Designed minibinder variants against a very short patch repair endonuclease

A glutamate projects from a helix of the target, the very short patch repair endonuclease of Coriobacteriia, and meets both helices of the 68-residue starting minibinder. The surrounding site combines charged helical surfaces with a stretch of strand. All structures and outcomes described here come from computation, and none has been measured experimentally.

Target sequence: MTSKAPHFENVSPAVHKSMTSNKGKNTKPELLVRKRLREDGLLGYRVHWKVPGHPDVAWPGKKVAIFVHGCFWHRCPHCQLPVPKTNQEYWIPKFERNVERDRENIAKLESDGWRVHVIWECELKKKNVEATFDTLLPELHKELGK

Starting binder sequence: PLTTEEVDRLDERAREFVRETMRRLREAGGGEEQRAGETALWDLQWDMRTAIRQLRVEAVAAEKAAAQ

The glutamate is Glu110 of the target. Each mutant is compared with the reference, meaning the best design up to that point, which is initially the starting binder. All edits are made in the binder.

Mutant 1. Arg15→Ile, in helix 1, gives a large loss in predicted affinity. In the reference, Arg15 forms a salt bridge with target Glu110 and lies against target Arg115, despite their like charges. The mutant cannot be placed on the target with confidence. A short, branched side chain may be unable to reach the surface that arginine covers. Arg15 is retained.

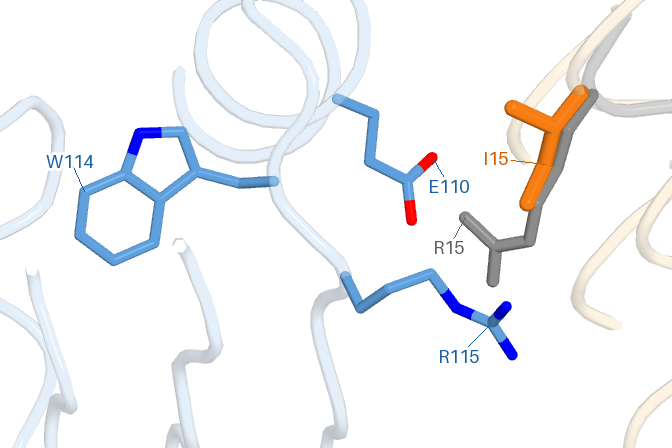
Arg15→Ile overlaid on the reference pose, with the old side chain in gray, the new one in orange and target Glu110, Trp114 and Arg115 in blue. Throughout, dashed lines are the polar contacts of just the one model drawn; the description keeps to bonds found in a majority of the models.

Mutant 2. Calculations indicate that Arg19→Asn, in helix 1, strongly disfavors complex formation. Arg19 only grazes target Glu110, and the mutant yields no reliable binding geometry. So slight a contact does not explain the size of the loss, although a long, positive side chain near an acidic residue may contribute attraction at a distance. The edit is dropped.

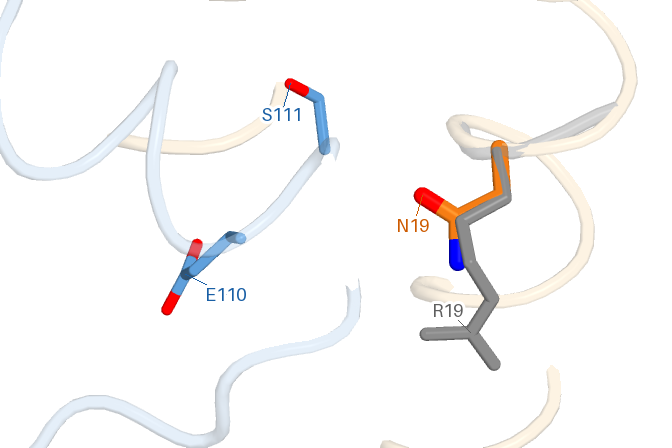
Arg19→Asn overlaid on the reference pose, with target Glu110 and Ser111.

Mutant 3. For Val60→Leu, in helix 2, the model reports impaired binding. Val60 rests against target Asp134, whereas the placement of the mutant is uncertain. Both side chains are hydrophobic, so the greater length or different branching of leucine may fit this spot less well. The reference keeps valine.

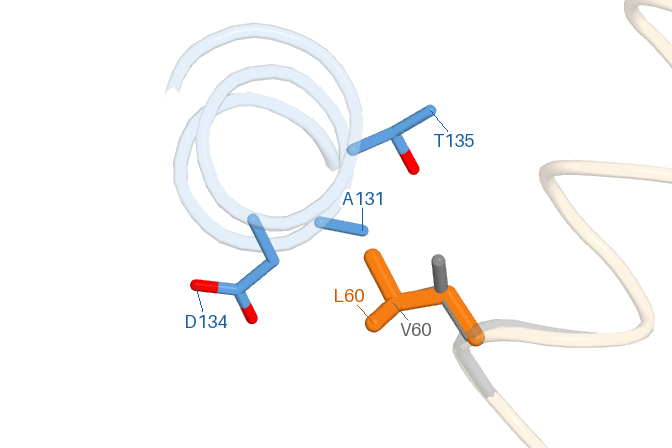
Val60→Leu superimposed on the reference pose, with target Ala131, Asp134 and Thr135.

Mutant 4. With Arg26→Val in helix 1, predicted binding worsens. Arg26 makes only marginal contact with target Ser111, and no dependable complex emerges for the mutant. The contacts offer little explanation. The loss of positive charge and the lower helix propensity of valine are both possible causes. The starting binder remains the reference.

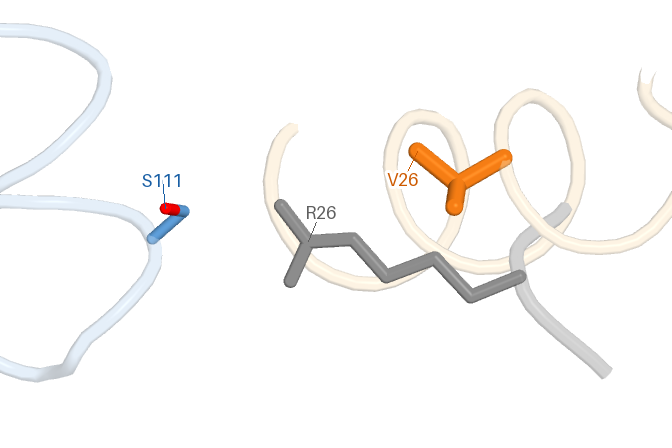
Arg26→Val, shown with target Ser111.

Mutant 5. The computed consequence of Ala14→Arg, in helix 1, is a large gain in complex formation. Ala14 has no persistent contact with the target, whereas Arg14 reaches Glu110 and forms a salt bridge. Elsewhere, binder Arg19 and Met22 settle against target Ser111, and binder Trp42 against target Glu100. Binder Asp11 loses its salt bridge to target Arg115, and binder Gln45 no longer lies against Glu110. The gain plausibly reflects both the new charge pair and the adjusted packing around it. This mutant becomes the reference.

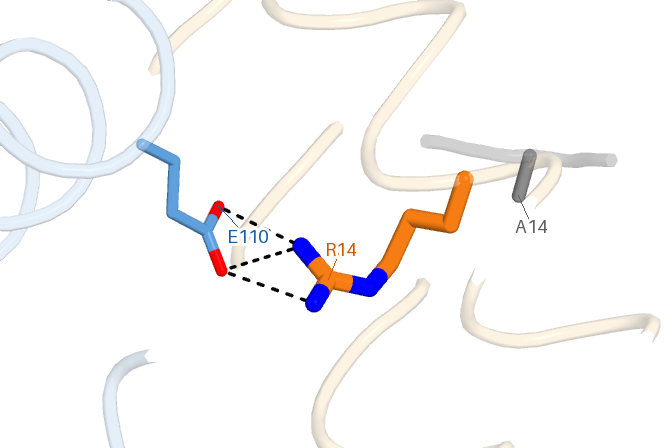
Ala14→Arg, shown with target Glu110.

Mutant 6. Gln45→Asn, in helix 2, is expected to leave the binder holding the target much more tightly. In the current reference, Gln45 hydrogen-bonds to the backbone of target Arg103 and touches target Ala107. Asn45 instead hydrogen-bonds to target Glu110, and binder Val18 comes to rest on target Ser111. Asparagine carries the same amide on a chain shorter by one methylene, which appears to position it better for the glutamate that binder Arg14 also engages. The edit is carried forward with Arg14.

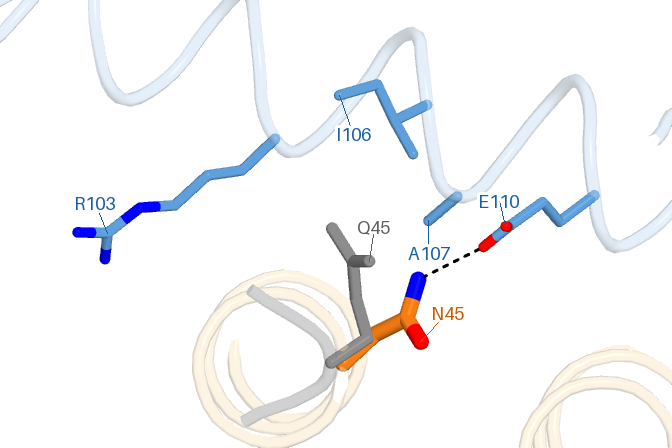
Gln45→Asn, shown with target Arg103, Ile106, Ala107 and Glu110.

Mutant 7. Thr39→Lys, in helix 2, gives a gain in predicted affinity. Thr39 makes no lasting contact with the target, while Lys39 forms a salt bridge with target Glu100. The length and positive charge of lysine probably extend the interface to a carboxylate that threonine cannot reach. The reference now carries Arg14, Lys39 and Asn45.

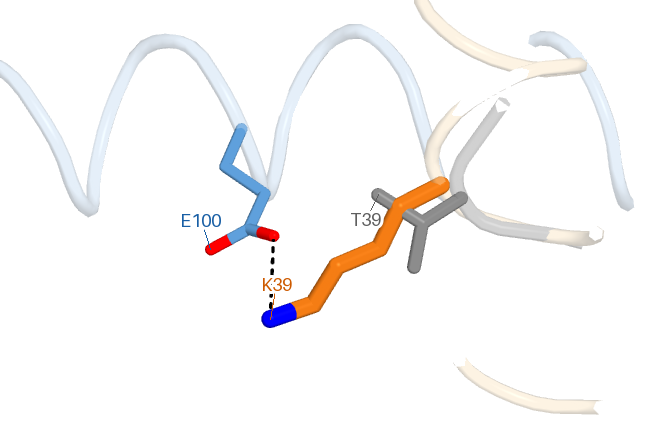
Thr39→Lys, shown with target Glu100.

Mutant 8. Calculations indicate that Arg56→Lys, in helix 2, is roughly neutral toward complex formation. Arg56 lies against target Thr135 and Glu139 and forms a salt bridge with the latter. Lys56 keeps the bridge but gives up the packing, and binder Asp8 replaces Asp11 as the like charge near Glu139. The charge pair may therefore matter more here than the shape of the side chain. The reference is unchanged.

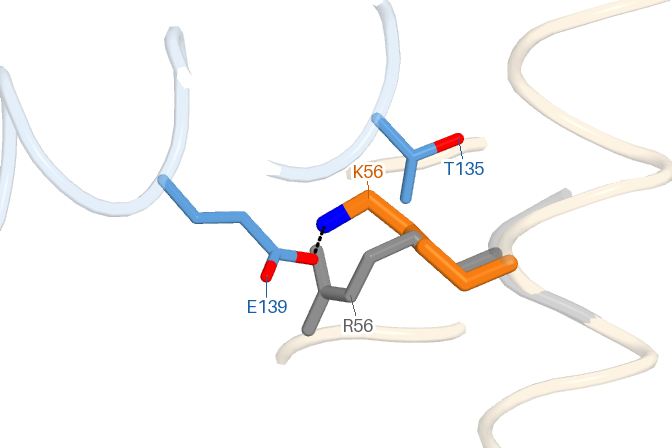
Arg56→Lys, shown with target Thr135 and Glu139.

Mutant 9. For Arg49→Glu, in helix 2, the model reports severely impaired binding. Arg49 spans helix and strand on the target, lying along Ile106, pairing with Glu110 and hydrogen-bonding to the backbone of Val116. The mutant has no trustworthy bound arrangement. Glutamate cannot donate that hydrogen bond and would bring negative charge toward Glu110, so it probably replaces attraction with repulsion. Arg49 stays.

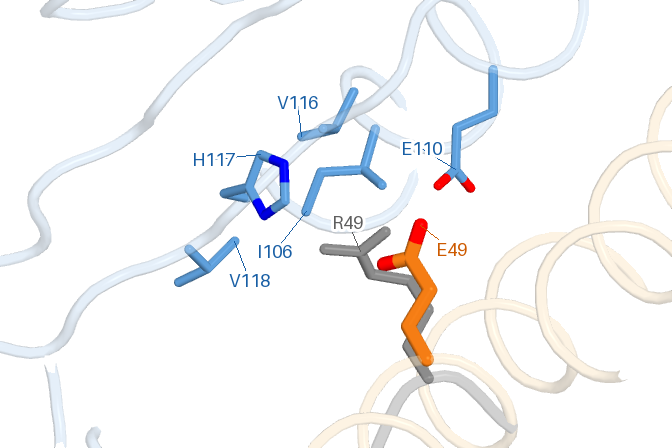
Arg49→Glu overlaid on the reference pose, with target Ile106, Glu110, Val116, His117 and Val118.

Mutant 10. With Asp43→Thr in helix 2, predicted binding holds about steady. The salt bridge from Asp43 to target Arg103 gives way to a hydrogen bond from Thr43 to the same residue. A neutral polar partner appears to serve this arginine about as well as a charged one. The edit is not carried forward.

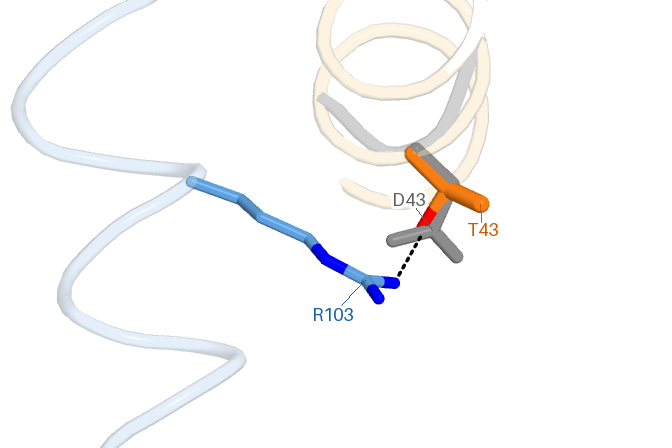
Asp43→Thr, shown with target Arg103.

Mutant 11. Gly37→Ala, in helix 2, makes essentially no difference to computed complex formation. Neither residue engages the target consistently, although the mutant loses the contact between binder Val18 and target Ser111. Alanine generally stabilizes a helix relative to glycine, but no benefit is evident here. The reference keeps glycine.

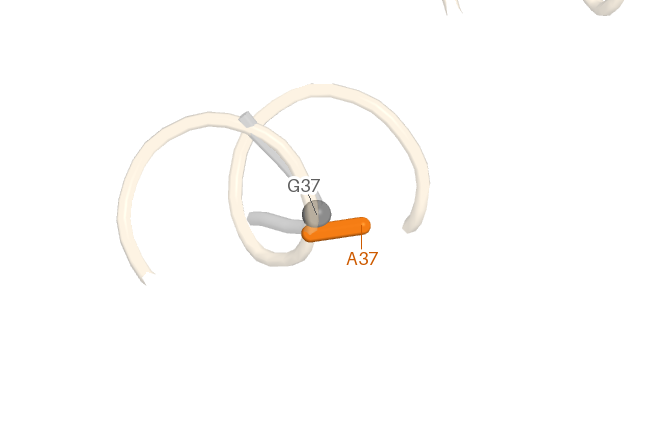
Gly37→Ala, with no target residue near enough to be drawn.

Mutant 12. Arg53→Ile, in helix 2, is expected to leave the binder holding the target about as tightly as before. Arg53 hydrogen-bonds to the backbone of target Val118 and forms a salt bridge with target Glu123, whereas Ile53 has no stable contact. Binder Val60 also loses its packing with target Asp134, and binder Asp11 is no longer close to the like charge of target Glu139. Relief of that repulsion may offset the losses, or the lost contacts may contribute little. Arg53 is retained.

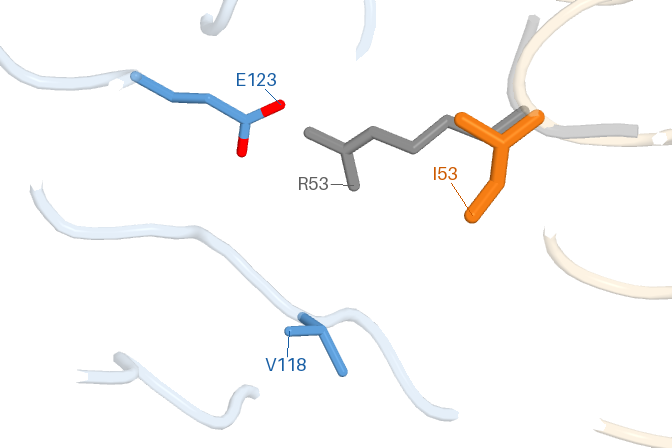
Arg53→Ile, shown with target Val118 and Glu123.

Mutant 13. Arg53→Lys gives approximate parity in predicted affinity. Lys53 reproduces both the hydrogen bond to the backbone of target Val118 and the salt bridge with target Glu123. Because isoleucine fares similarly without either, this result does not establish a need for positive charge at the position. The reference is unchanged.

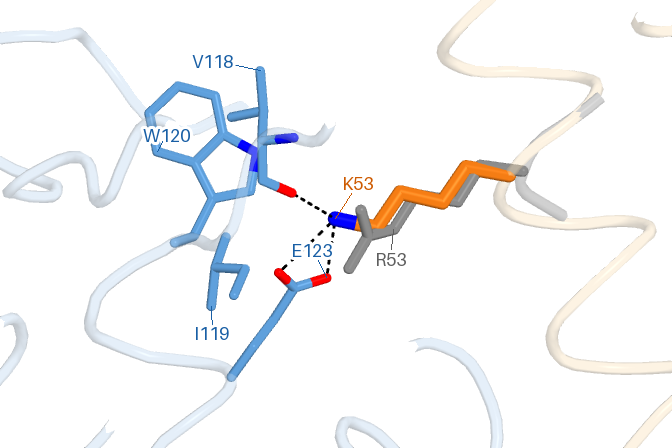
Arg53→Lys, shown with target Val118, Ile119, Trp120 and Glu123.

Mutant 14. Calculations indicate that Arg15→Trp, in helix 1, has little effect on complex formation. In the current reference, Arg15 lies against the like-charged target Arg115 and no longer bridges to target Glu110. Trp15 spreads over target Glu110, Gly113 and Arg115 and hydrogen-bonds to the backbone of target Trp114. Binder Glu12 gains a salt bridge with Arg115, while binder Val18 loses contact with target Ser111. Together with mutant 1, this suggests that reach and surface coverage matter more than charge, although isoleucine was tested before Arg14 was present to pair with Glu110. The edit is not adopted.

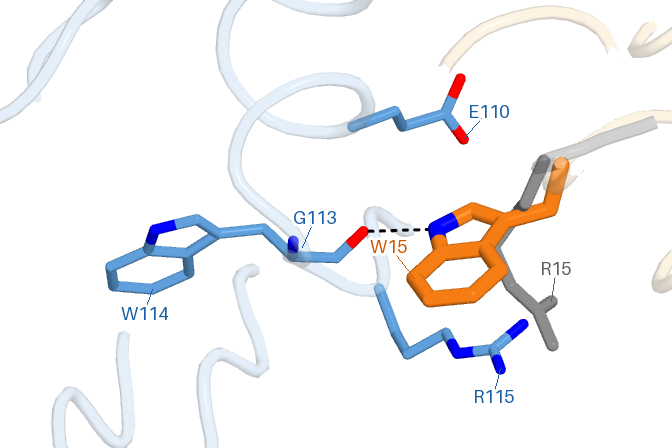
Arg15→Trp, shown with target Glu110, Gly113, Trp114 and Arg115.

Mutant 15. For Trp46→His, in helix 2, the model reports essentially unaltered binding. Trp46 sits against target Arg103, Ile106 and Trp120, and the smaller histidine keeps only the contact with Arg103. Binder Arg56 also comes near the like charge of target Lys142. These changes do not readily explain the tolerance, but a smaller aromatic ring seems sufficient. The reference keeps tryptophan.

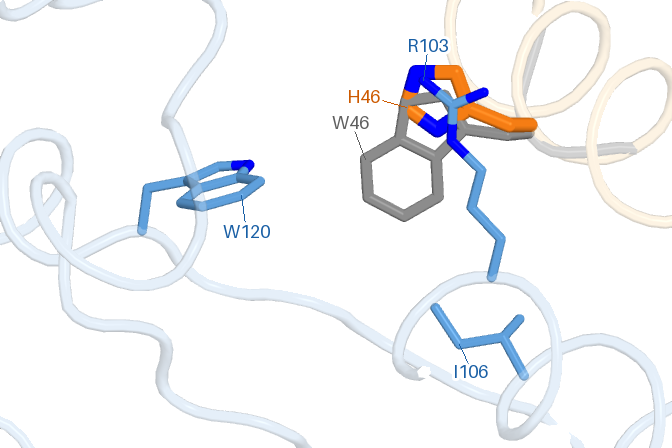
Trp46→His, shown with target Arg103, Ile106 and Trp120.

Mutant 16. With Arg49→Tyr in helix 2, predicted binding worsens greatly. Tyr49 touches target Val118 and hydrogen-bonds to its backbone, but the contacts of arginine with target Ile106, Glu110 and Val116 are gone. Binder Asp11 is no longer near target Glu139, which evidently does not compensate. Since both an acidic and a neutral aromatic replacement fare poorly, the position probably depends on the positive charge and hydrogen-bonding geometry of arginine. The edit is dropped.

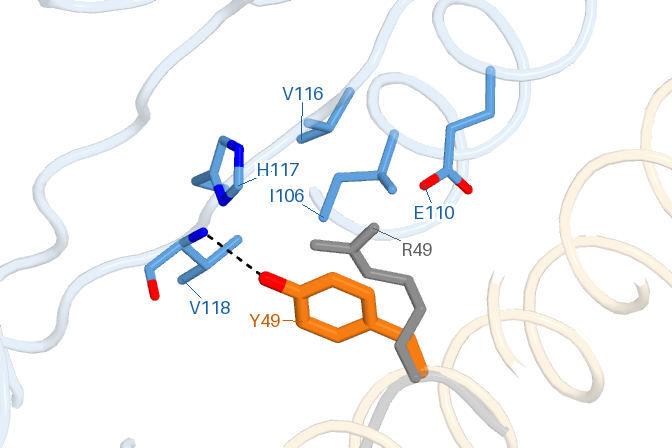
Arg49→Tyr, shown with target Ile106, Glu110, Val116, His117 and Val118.

The best design overall is mutant 7, which combines Ala14→Arg, Thr39→Lys and Gln45→Asn. Its predicted binding is far better than that of the starting binder, and its interface is modelled with confidence.

Final binder sequence: PLTTEEVDRLDERRREFVRETMRRLREAGGGEEQRAGEKALWDLNWDMRTAIRQLRVEAVAAEKAAAQ

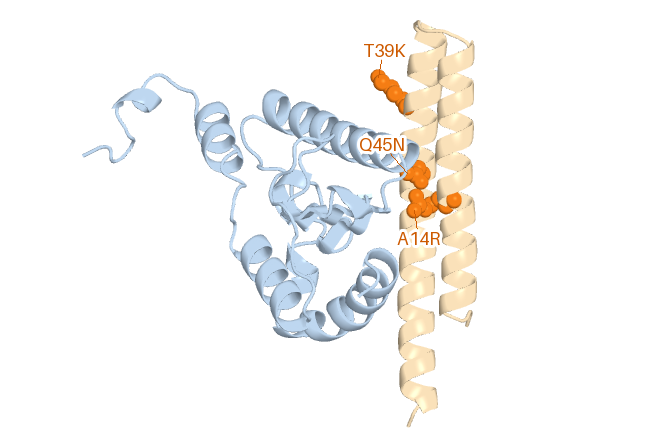
The whole final complex, with the target in pale blue, the binder in pale orange and the side chains from Ala14→Arg, Thr39→Lys and Gln45→Asn as orange spheres.

The predictions favor a binder that surrounds target Glu110 with positive charges and hydrogen-bond donors: arginine at binder positions 14 and 49, and the short amide of asparagine at 45. Arg49 also ties this cluster to target Ile106 and the backbone of Val116. Lysine at 39 adds a favorable charge pair with target Glu100. Around these polar contacts, binder Val18, Arg19, Met22, Trp42 and Trp46 cover the target helix from Glu100 to Ser111.

Other binder positions allow more latitude, at least when edited singly. Predicted binding is similar with arginine or tryptophan at 15, glycine or alanine at 37, aspartate or threonine at 43, tryptophan or histidine at 46, arginine, lysine or isoleucine at 53, and arginine or lysine at 56. The predictions disfavor glutamate or tyrosine at 49 and, as tested in the starting binder, leucine in place of Val60 and the shortening of helix 1 arginines to Ile15, Asn19 or Val26.